# Reshaping a nanobody against a dehydrogenase

The target is an NAD(P)-dependent dehydrogenase of the short-subunit alcohol dehydrogenase family, from Pseudomonadota.

Target sequence: MAIIFTSTFVGYSFAFPGTAAYAASKAGLIGLTQALAAEYGPQGVRVNAILPGAVDTEMYRGMNDTAESQTFVTGLHALKRVAKPEEIARSALYLASDDSSFVTGTASLVDGGASITRT

Starting nanobody, numbered sequentially: DVQLVESGGGSVQAGGSLRLSCAASGRTDGILITAWFRQAPGKEREFVVAILLATGLPSYADSVKGRFTISVDNAKDTVYLQMNSLKPEDTAVYYCAAHKFDRSRLVIEDYWGLGTQVTVSS

This is the structural model for those sequences.
Amino acid sequence: MAIIFTSTFVGYSFAFPGTAAYAASKAGLIGLTQALAAEYGPQGVRVNAILPGAVDTEMYRGMNDTAESQTFVTGLHALKRVAKPEEIARSALYLASDDSSFVTGTASLVDGGASITRT
Amino acid sequence: DVQLVESGGGSVQAGGSLRLSCAASGRTDGILITAWFRQAPGKEREFVVAILLATGLPSYADSVKGRFTISVDNAKDTVYLQMNSLKPEDTAVYYCAAHKFDRSRLVIEDYWGLGTQVTVSS
Repeated sequence: MAIIFTSTFVGYSFAFPGTAAYAASKAGLIGLTQALAAEYGPQGVRVNAILPGAVDTEMYRGMNDTAESQTFVTGLHALKRVAKPEEIARSALYLASDDSSFVTGTASLVDGGASITRT
Repeated sequence: DVQLVESGGGSVQAGGSLRLSCAASGRTDGILITAWFRQAPGKEREFVVAILLATGLPSYADSVKGRFTISVDNAKDTVYLQMNSLKPEDTAVYYCAAHKFDRSRLVIEDYWGLGTQVTVSS
């Protein structure tokens, strides 16, 4: 059995003075993931988290409806683009499947390098 | 997998206030961002405000900054939009939207409400 937590798409378009709040919320998710993985591991339950970058959806396009806004958000990512929904789904499927049977307690960055890119 | 129902719309005079609600029901776990959009007749749907549910951090469109406030009732899976100092230009259908991890399909997708009418007369 596999449990997958997903972090908030942290608004690289919403990144304001709440950088500490974002870091705290990410750290909290990682801590929760590790605690549950340790607690339920003996019962064969794996617990992991995905930390996505921006994902190209109708809402994303509505929130970023100018070329300048889209250039800003894509620039936050080392890959210089936002993810397609299926790119997140492929990582989620891996963590949900037996292909990751020895993977538990992890937080996977699926963010096109946004966490390591200067803006 | 999640349903969003807006309420609280209506008619007010310029300078008045309204409070919109967006109640989420169904599989509400996995909602990452809740947002309000609006669409006036003959215009493109435009962004109003979003809130990151994990942190409570909002981001407002410039046209509503200082007049509108978004808030969350954690107990009821409900997001509110307090609209103060309303102007005729705020007249539109207001839509709630949620950016959510769909647990059954293992994908991040958007969900939209049907909208609530706000009319501001001069």

Every structure and binding outcome here is computed, and none comes from an experiment.

## Ala97 to Leu, Phe101 to Leu, Asp110 to Ala

Binder Ala97 touches target Met59, Phe101 meets target Thr6 and Ala92, and Asp110 hydrogen-bonds to target Thr57 and the Glu58–Met59 backbone. What does replacing them do?

It is predicted to weaken binding greatly, leaving no reliable pose. Alanine cannot make aspartate's side-chain hydrogen bonds, which may contribute. The starting nanobody remains the current lead.

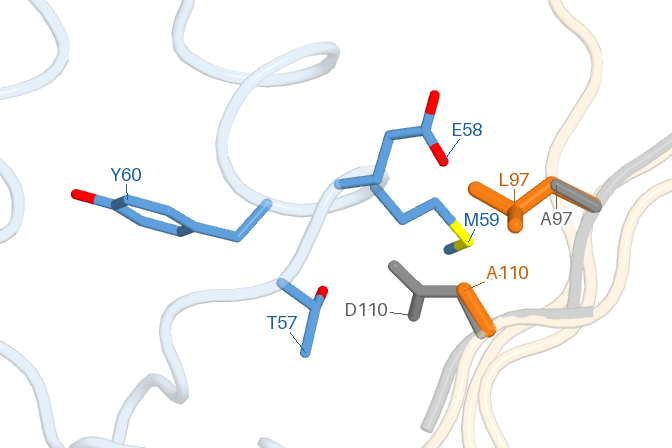
Asp110 to Ala and Ala97 to Leu on the earlier pose, with old side chains gray, new ones orange and target Thr57 through Tyr60 blue. Here and below, any dashes link polar atoms that lie close in one sampled model; some don't hold up in repeat predictions, and the text doesn't count them.

## Leu32 to Ser, Thr55 to Phe, Ser59 to Leu

Binder Leu32 rests on target Thr6, while Thr55 grazes the target's Ala21 helix and Ser59 its Phe16. Does redistributing hydrophobic bulk help?

The design is predicted to be strongly deleterious. No dependable pose emerges, so crowding by phenylalanine is only a guess.

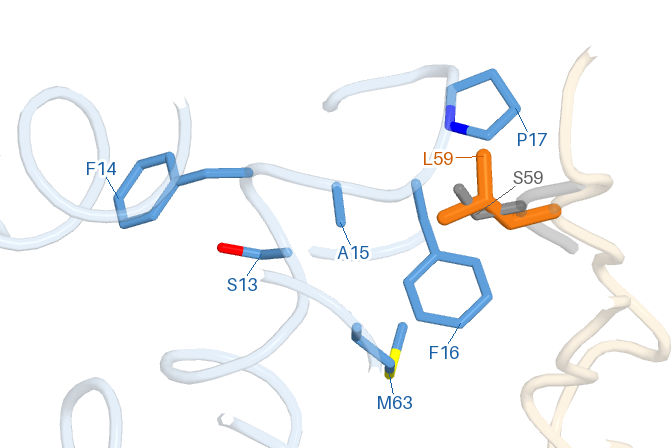
Ser59 to Leu beside target Ser13 through Pro17.

## Leu32 to Val, Ala54 to Leu, Phe101 to Tyr

Binder Leu32 and Phe101 share target Thr6, and Ala54 brushes target Ser25. Can related side chains serve?

Binding is predicted to weaken sharply, with no convincing placement. Leucine's bulk or tyrosine's hydroxyl may lack room.

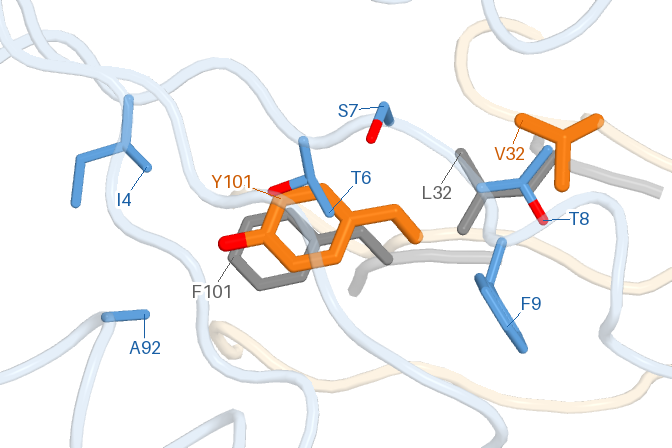
Phe101 to Tyr and Leu32 to Val near target Thr6 and Ala92.

## Leu32 to Val, Ile33 to Tyr, Ser59 to Thr

What if binder Ile33, against target Met59, turns aromatic while the residues facing target Thr6 and Phe16 change modestly?

This is predicted to be highly deleterious. The complex is uncertain, and the cause unresolved.

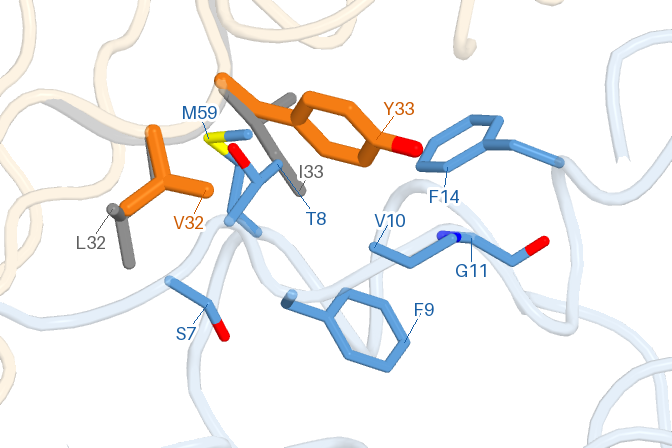
Ile33 to Tyr and Leu32 to Val on the earlier pose, near target Thr8 and Met59.

## Ile33 to Asp, Ala97 to Leu, Ile108 to Phe

Binder Ile33 and Ala97 flank target Met59, and Ile108 contacts target Pro52 and Ile88. Do charge and bulk fit here?

They are predicted to weaken binding severely. Without a trustworthy pose, buried charge and overpacking remain possibilities.

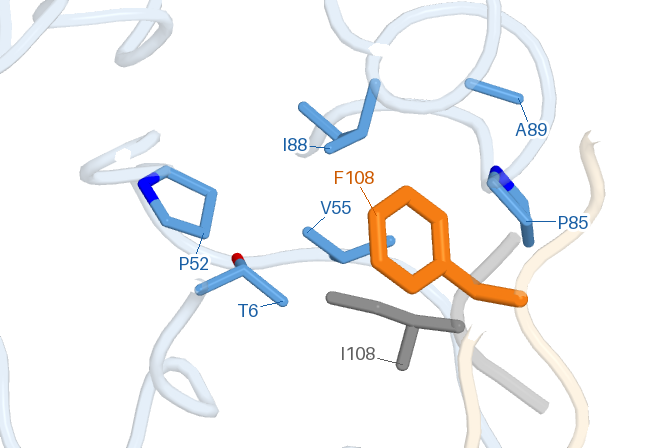
Ile108 to Phe among target Pro52, Val55 and Ile88.

## Leu32 to Tyr, His99 to Leu, Ile108 to Val

Binder His99 lies against target Thr57 and Met59. Can it become nonpolar while the residues touching target Thr6 and Ile88 change size?

The combination is predicted to be very deleterious and yields no clear pose. These sites may need particular shapes as well as hydrophobicity.

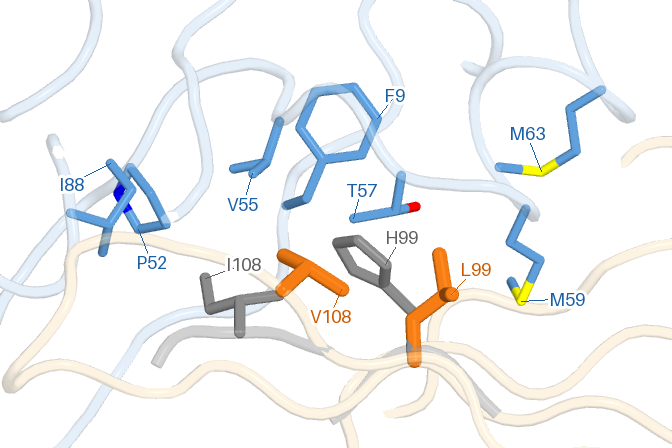
Ile108 to Val and His99 to Leu on the earlier pose, near target Thr57, Met59 and Ile88.

## Ile33 to Asn, Leu57 to His, Val107 to Thr

Binder Ile33 touches target Met59, Leu57 has no steady partner, and Val107 meets target Pro85 and Ala89. What does added polarity do?

It is predicted to strengthen binding, and all three replacements enter the current lead. Binder Asn33 meets target Tyr12, while His57 skims target Phe14 and Ala15. Thr107 keeps valine's contacts and hydrogen-bonds to the target's Pro85 backbone. Adding a hydroxyl within a similar shape plausibly helps, although its contribution is not isolated.

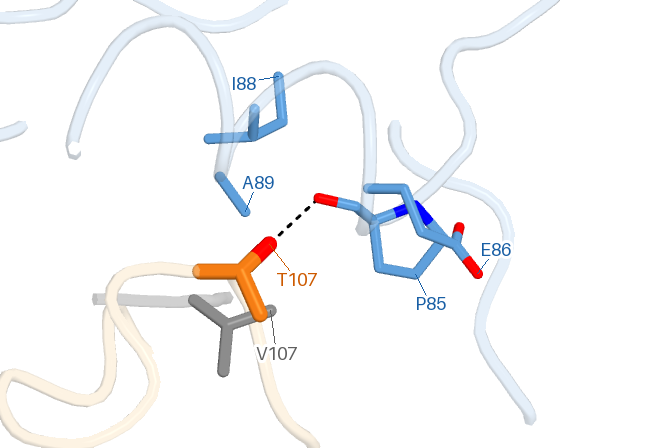
Val107 to Thr beside target Pro85 and Ala89.

## Leu32 to Gln, Ala35 to Val, Pro58 to Asn

Binder Leu32 now spans target Thr6 through Thr8, Ala35 grazes target Met59 and Met63, and Pro58 lacks a steady contact. How do their replacements fare?

They are predicted to weaken binding. Gln32 hydrogen-bonds to target Thr6 and Val35 meets both methionines, but losses elsewhere, at target Phe9, Tyr12 and Ser25, may outweigh those gains.

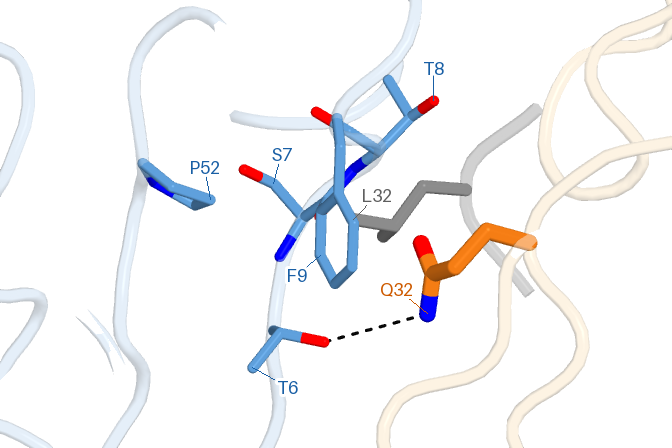
Leu32 to Gln along target Thr6 through Phe9.

## Thr34 to Asn, Pro58 to Glu, Arg103 to Ser

Binder Thr34 brushes target Met59, Pro58 has no lasting partner, and Arg103 hydrogen-bonds to the target's Ile4 backbone. Do these positions matter?

Changing them is predicted to be deleterious. Asn34 and Glu58 add no contacts, and Ser103 loses its bond, probably for lack of reach. Contacts with target Tyr12 and Ser25 also disappear.

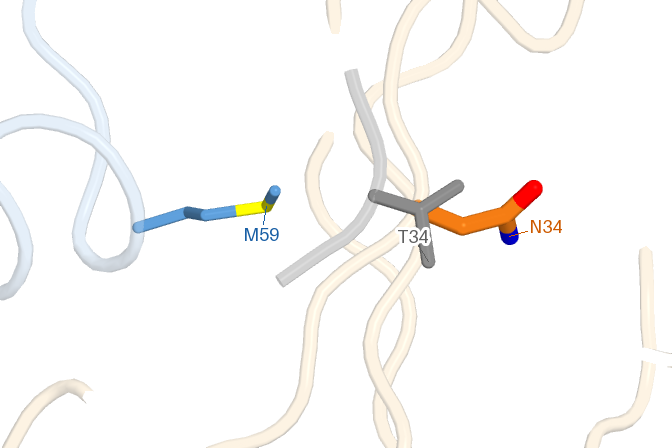
Thr34 to Asn near target Met59.

## Leu52 to Pro, Ile108 to Val, Asp110 to Asn

Binder Leu52 covers target Thr8 and Phe9, and Ile108 meets target Val55 and Ile88. Asp110 makes its hydrogen bonds near the target's negative Glu58. Does a design removing that like charge benefit?

Binding is predicted to weaken greatly, with no reliable pose. Proline may distort CDR2, or asparagine may accept the backbone hydrogen bonds less well.

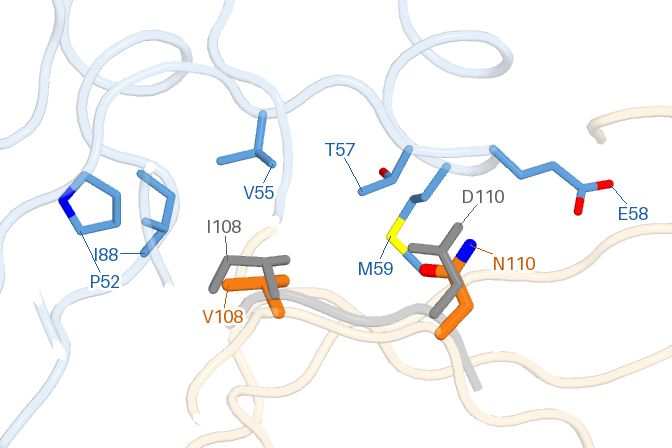
Asp110 to Asn and Ile108 to Val near target Val55, Glu58 and Ile88.

## Asn33 to Gly, Ala50 to Gly, Asp110 to Glu

Binder Asn33 touches target Tyr12, and Ala50 skims target Met63. What if both shrink while the acid bonded to target Thr57 lengthens?

The result is predicted to be deleterious. Glu110 keeps the backbone bonds but loses the one to Thr57, and binder Leu32 leaves the target strand. Extra length or glycine flexibility could explain the shifted pose.

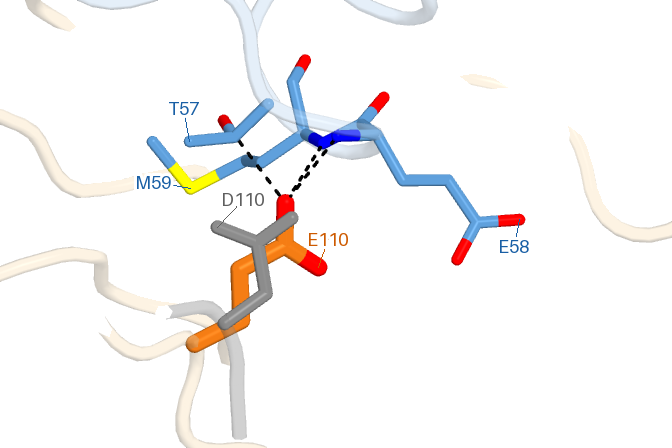
Asp110 to Glu beside target Thr57, Glu58 and Met59.

## Leu52 to Gln, Ala54 to Gly, Phe101 to Leu

Binder Leu52 contacts target Thr8 and Phe9, Ala54's backbone bonds to target Ser25, and Phe101 bridges target Thr6 and Ala92. Are they replaceable?

This design is predicted to weaken binding markedly. Leu101 keeps both partners, but contacts with target Phe9, Tyr12 and Pro85 go, as does the Ser25 bond, suggesting widespread loosening.

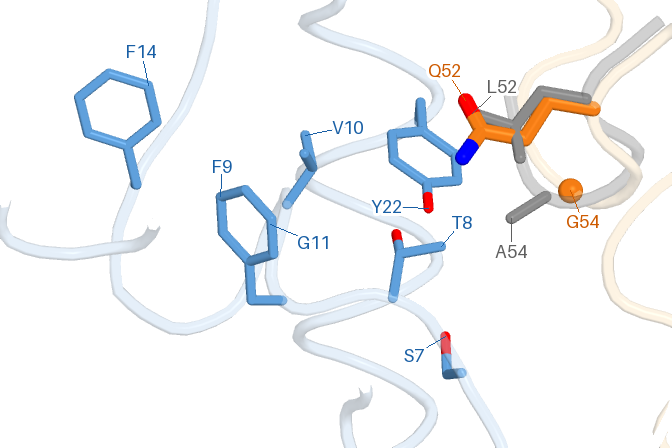
Leu52 to Gln and Ala54 to Gly near target Thr8, Phe9 and Tyr22.

## His57 to Leu, His99 to Gln, Thr107 to Val

Binder His57 grazes target Phe14 and Ala15, while His99 and Thr107 hydrogen-bond to target Thr57 and Pro85, respectively. What follows two reversions and a new glutamine?

They are predicted to be strongly deleterious, with no credible pose. The starting nanobody accommodates Leu57 and Val107, so suspicion falls on Gln99, without proof.

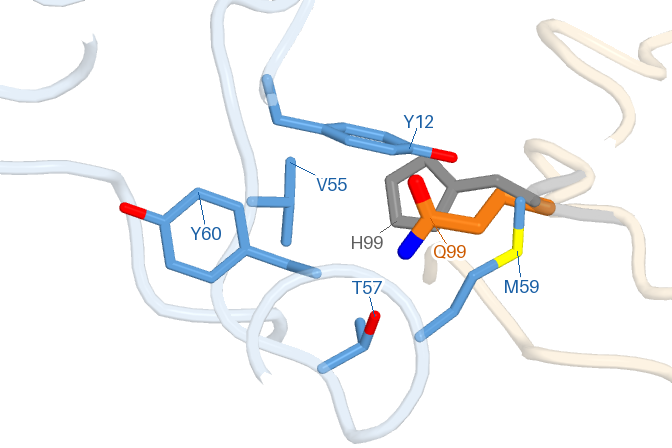
His99 to Gln on the earlier pose, near target Tyr12, Thr57 and Met59.

## Gly30 to Met, Asn33 to His, Leu52 to His

Binder Gly30 scarcely reaches target Thr6, Asn33 meets target Tyr12, and Leu52 covers target Thr8 and Phe9. How do methionine and two histidines fare?

The trio is predicted to be beneficial and joins the current lead. Met30 lies against target Phe5 and Thr6, His33 retains target Tyr12, and His52 hydrogen-bonds to the target's Thr8 backbone. A fuller grip on this strand may offset lost contacts with target Ser25 and Ile88.

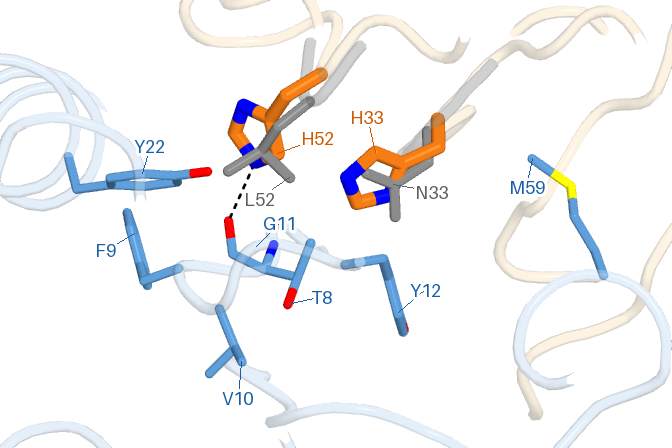
Leu52 to His and Asn33 to His near target Thr8 and Tyr12.

## Ala35 to Val, Ile108 to Val, Asp110 to Gln

Binder Ala35 brushes target Met59, Ile108 touches target Val55, and Asp110 holds target Thr57 through Met59. Can valines and an amide substitute?

Binding is predicted to weaken severely, and placement becomes uncertain. Glutamine may poorly mimic the short, charged aspartate.

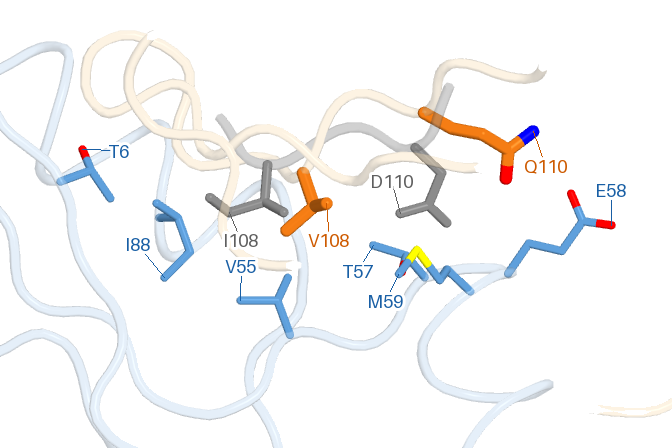
Asp110 to Gln and Ile108 to Val on the earlier pose, near target Val55, Thr57 and Glu58.

## Leu32 to Thr, Thr34 to Asp, Phe101 to Ile

Binder Leu32 lines target Thr6 through Thr8, Thr34 skims target Met59, and Phe101 spans target Thr6 and Ala92. What do smaller branched residues and an acid do?

They are predicted to be highly deleterious. The pose shifts, with Thr32 keeping only target Thr8, Ile101 only target Thr6, and Asp34 no steady partner. Shorter side chains may underfill this surface.

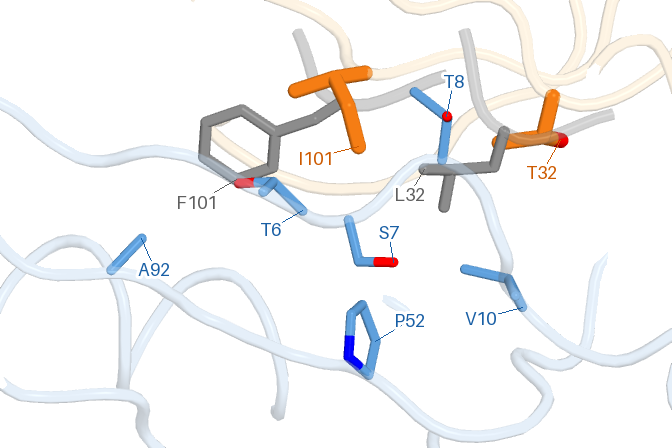
Leu32 to Thr and Phe101 to Ile near target Thr6, Thr8 and Ala92.

## Ser59 to Tyr, Arg103 to Val, Leu106 to Ser

Binder Ser59 grazes the target's Tyr12 loop, Arg103 bonds to its Ile4 backbone, and Leu106 covers its Ala92 and Leu93. How does this exchange balance out?

It is predicted to weaken binding greatly. Tyr59 settles against target Tyr12, but Val103 loses the bond and Ser106 keeps only target Leu93. The losses apparently dominate.

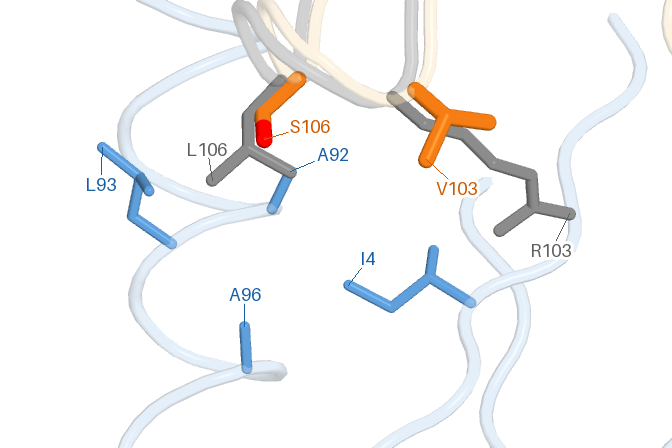
Leu106 to Ser and Arg103 to Val near target Ile4, Ala92 and Leu93.

## Ala98 to Asp, His99 to Arg, Leu106 to Asn

Binder Ala98 brushes target Met59, His99 hydrogen-bonds to target Tyr12 and Thr57, and Leu106 meets target Ala92 and Leu93. Does a more polar CDR3 suit them?

The design is predicted to be very deleterious, with no dependable pose. Charges near methionine and lost hydrophobic packing are possible causes.

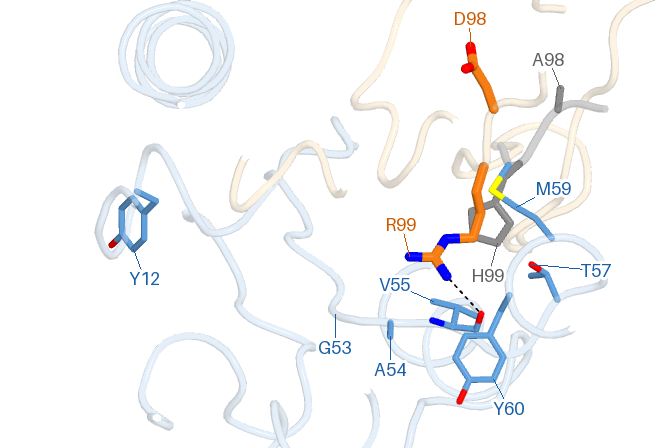
His99 to Arg and Ala98 to Asp near target Tyr12, Thr57 and Met59.

## What this target wants from a binder

The best design carries Gly30 to Met, Ile33 to His, Leu52 to His, Leu57 to His and Val107 to Thr. Together they are predicted to strengthen binding over the start, with moderate confidence in the interface.

Final sequence: DVQLVESGGGSVQAGGSLRLSCAASGRTDMILHTAWFRQAPGKEREFVVAIHLATGHPSYADSVKGRFTISVDNAKDTVYLQMNSLKPEDTAVYYCAAHKFDRSRLTIEDYWGLGTQVTVSS

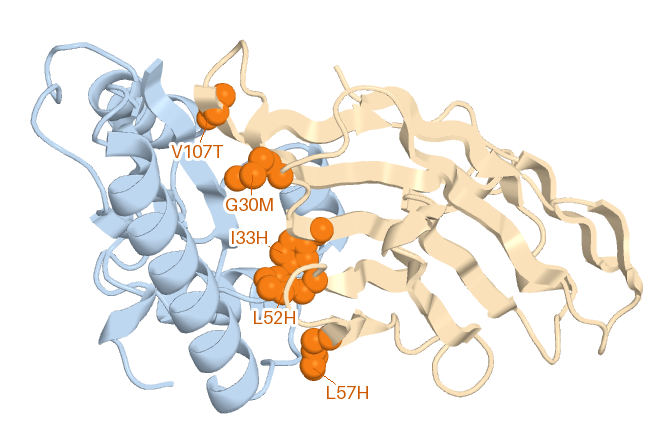
The final complex, with the target pale blue, the binder pale orange and changed side chains as orange spheres.

The predictions favor a short acid at binder position 110, where it can cap the target helix beginning at Glu58, and histidine at 99 for both packing and hydrogen bonding. The binder's aromatic Phe37, Phe47 and Trp112, never varied, cover that same helix.

They also favor keeping the binder's hydrophobic Leu32, Phe101, Leu106 and Ile108, with Met30 and His33 extending the packing. Polar side chains appear useful where they reach target backbone, as binder His52, Arg103 and Thr107 do.

The predictions disfavor resizing those four hydrophobic residues, replacing His99 or Asp110, and adding charge near target Met59. Because replacements always come in groups, each positional preference remains an inference.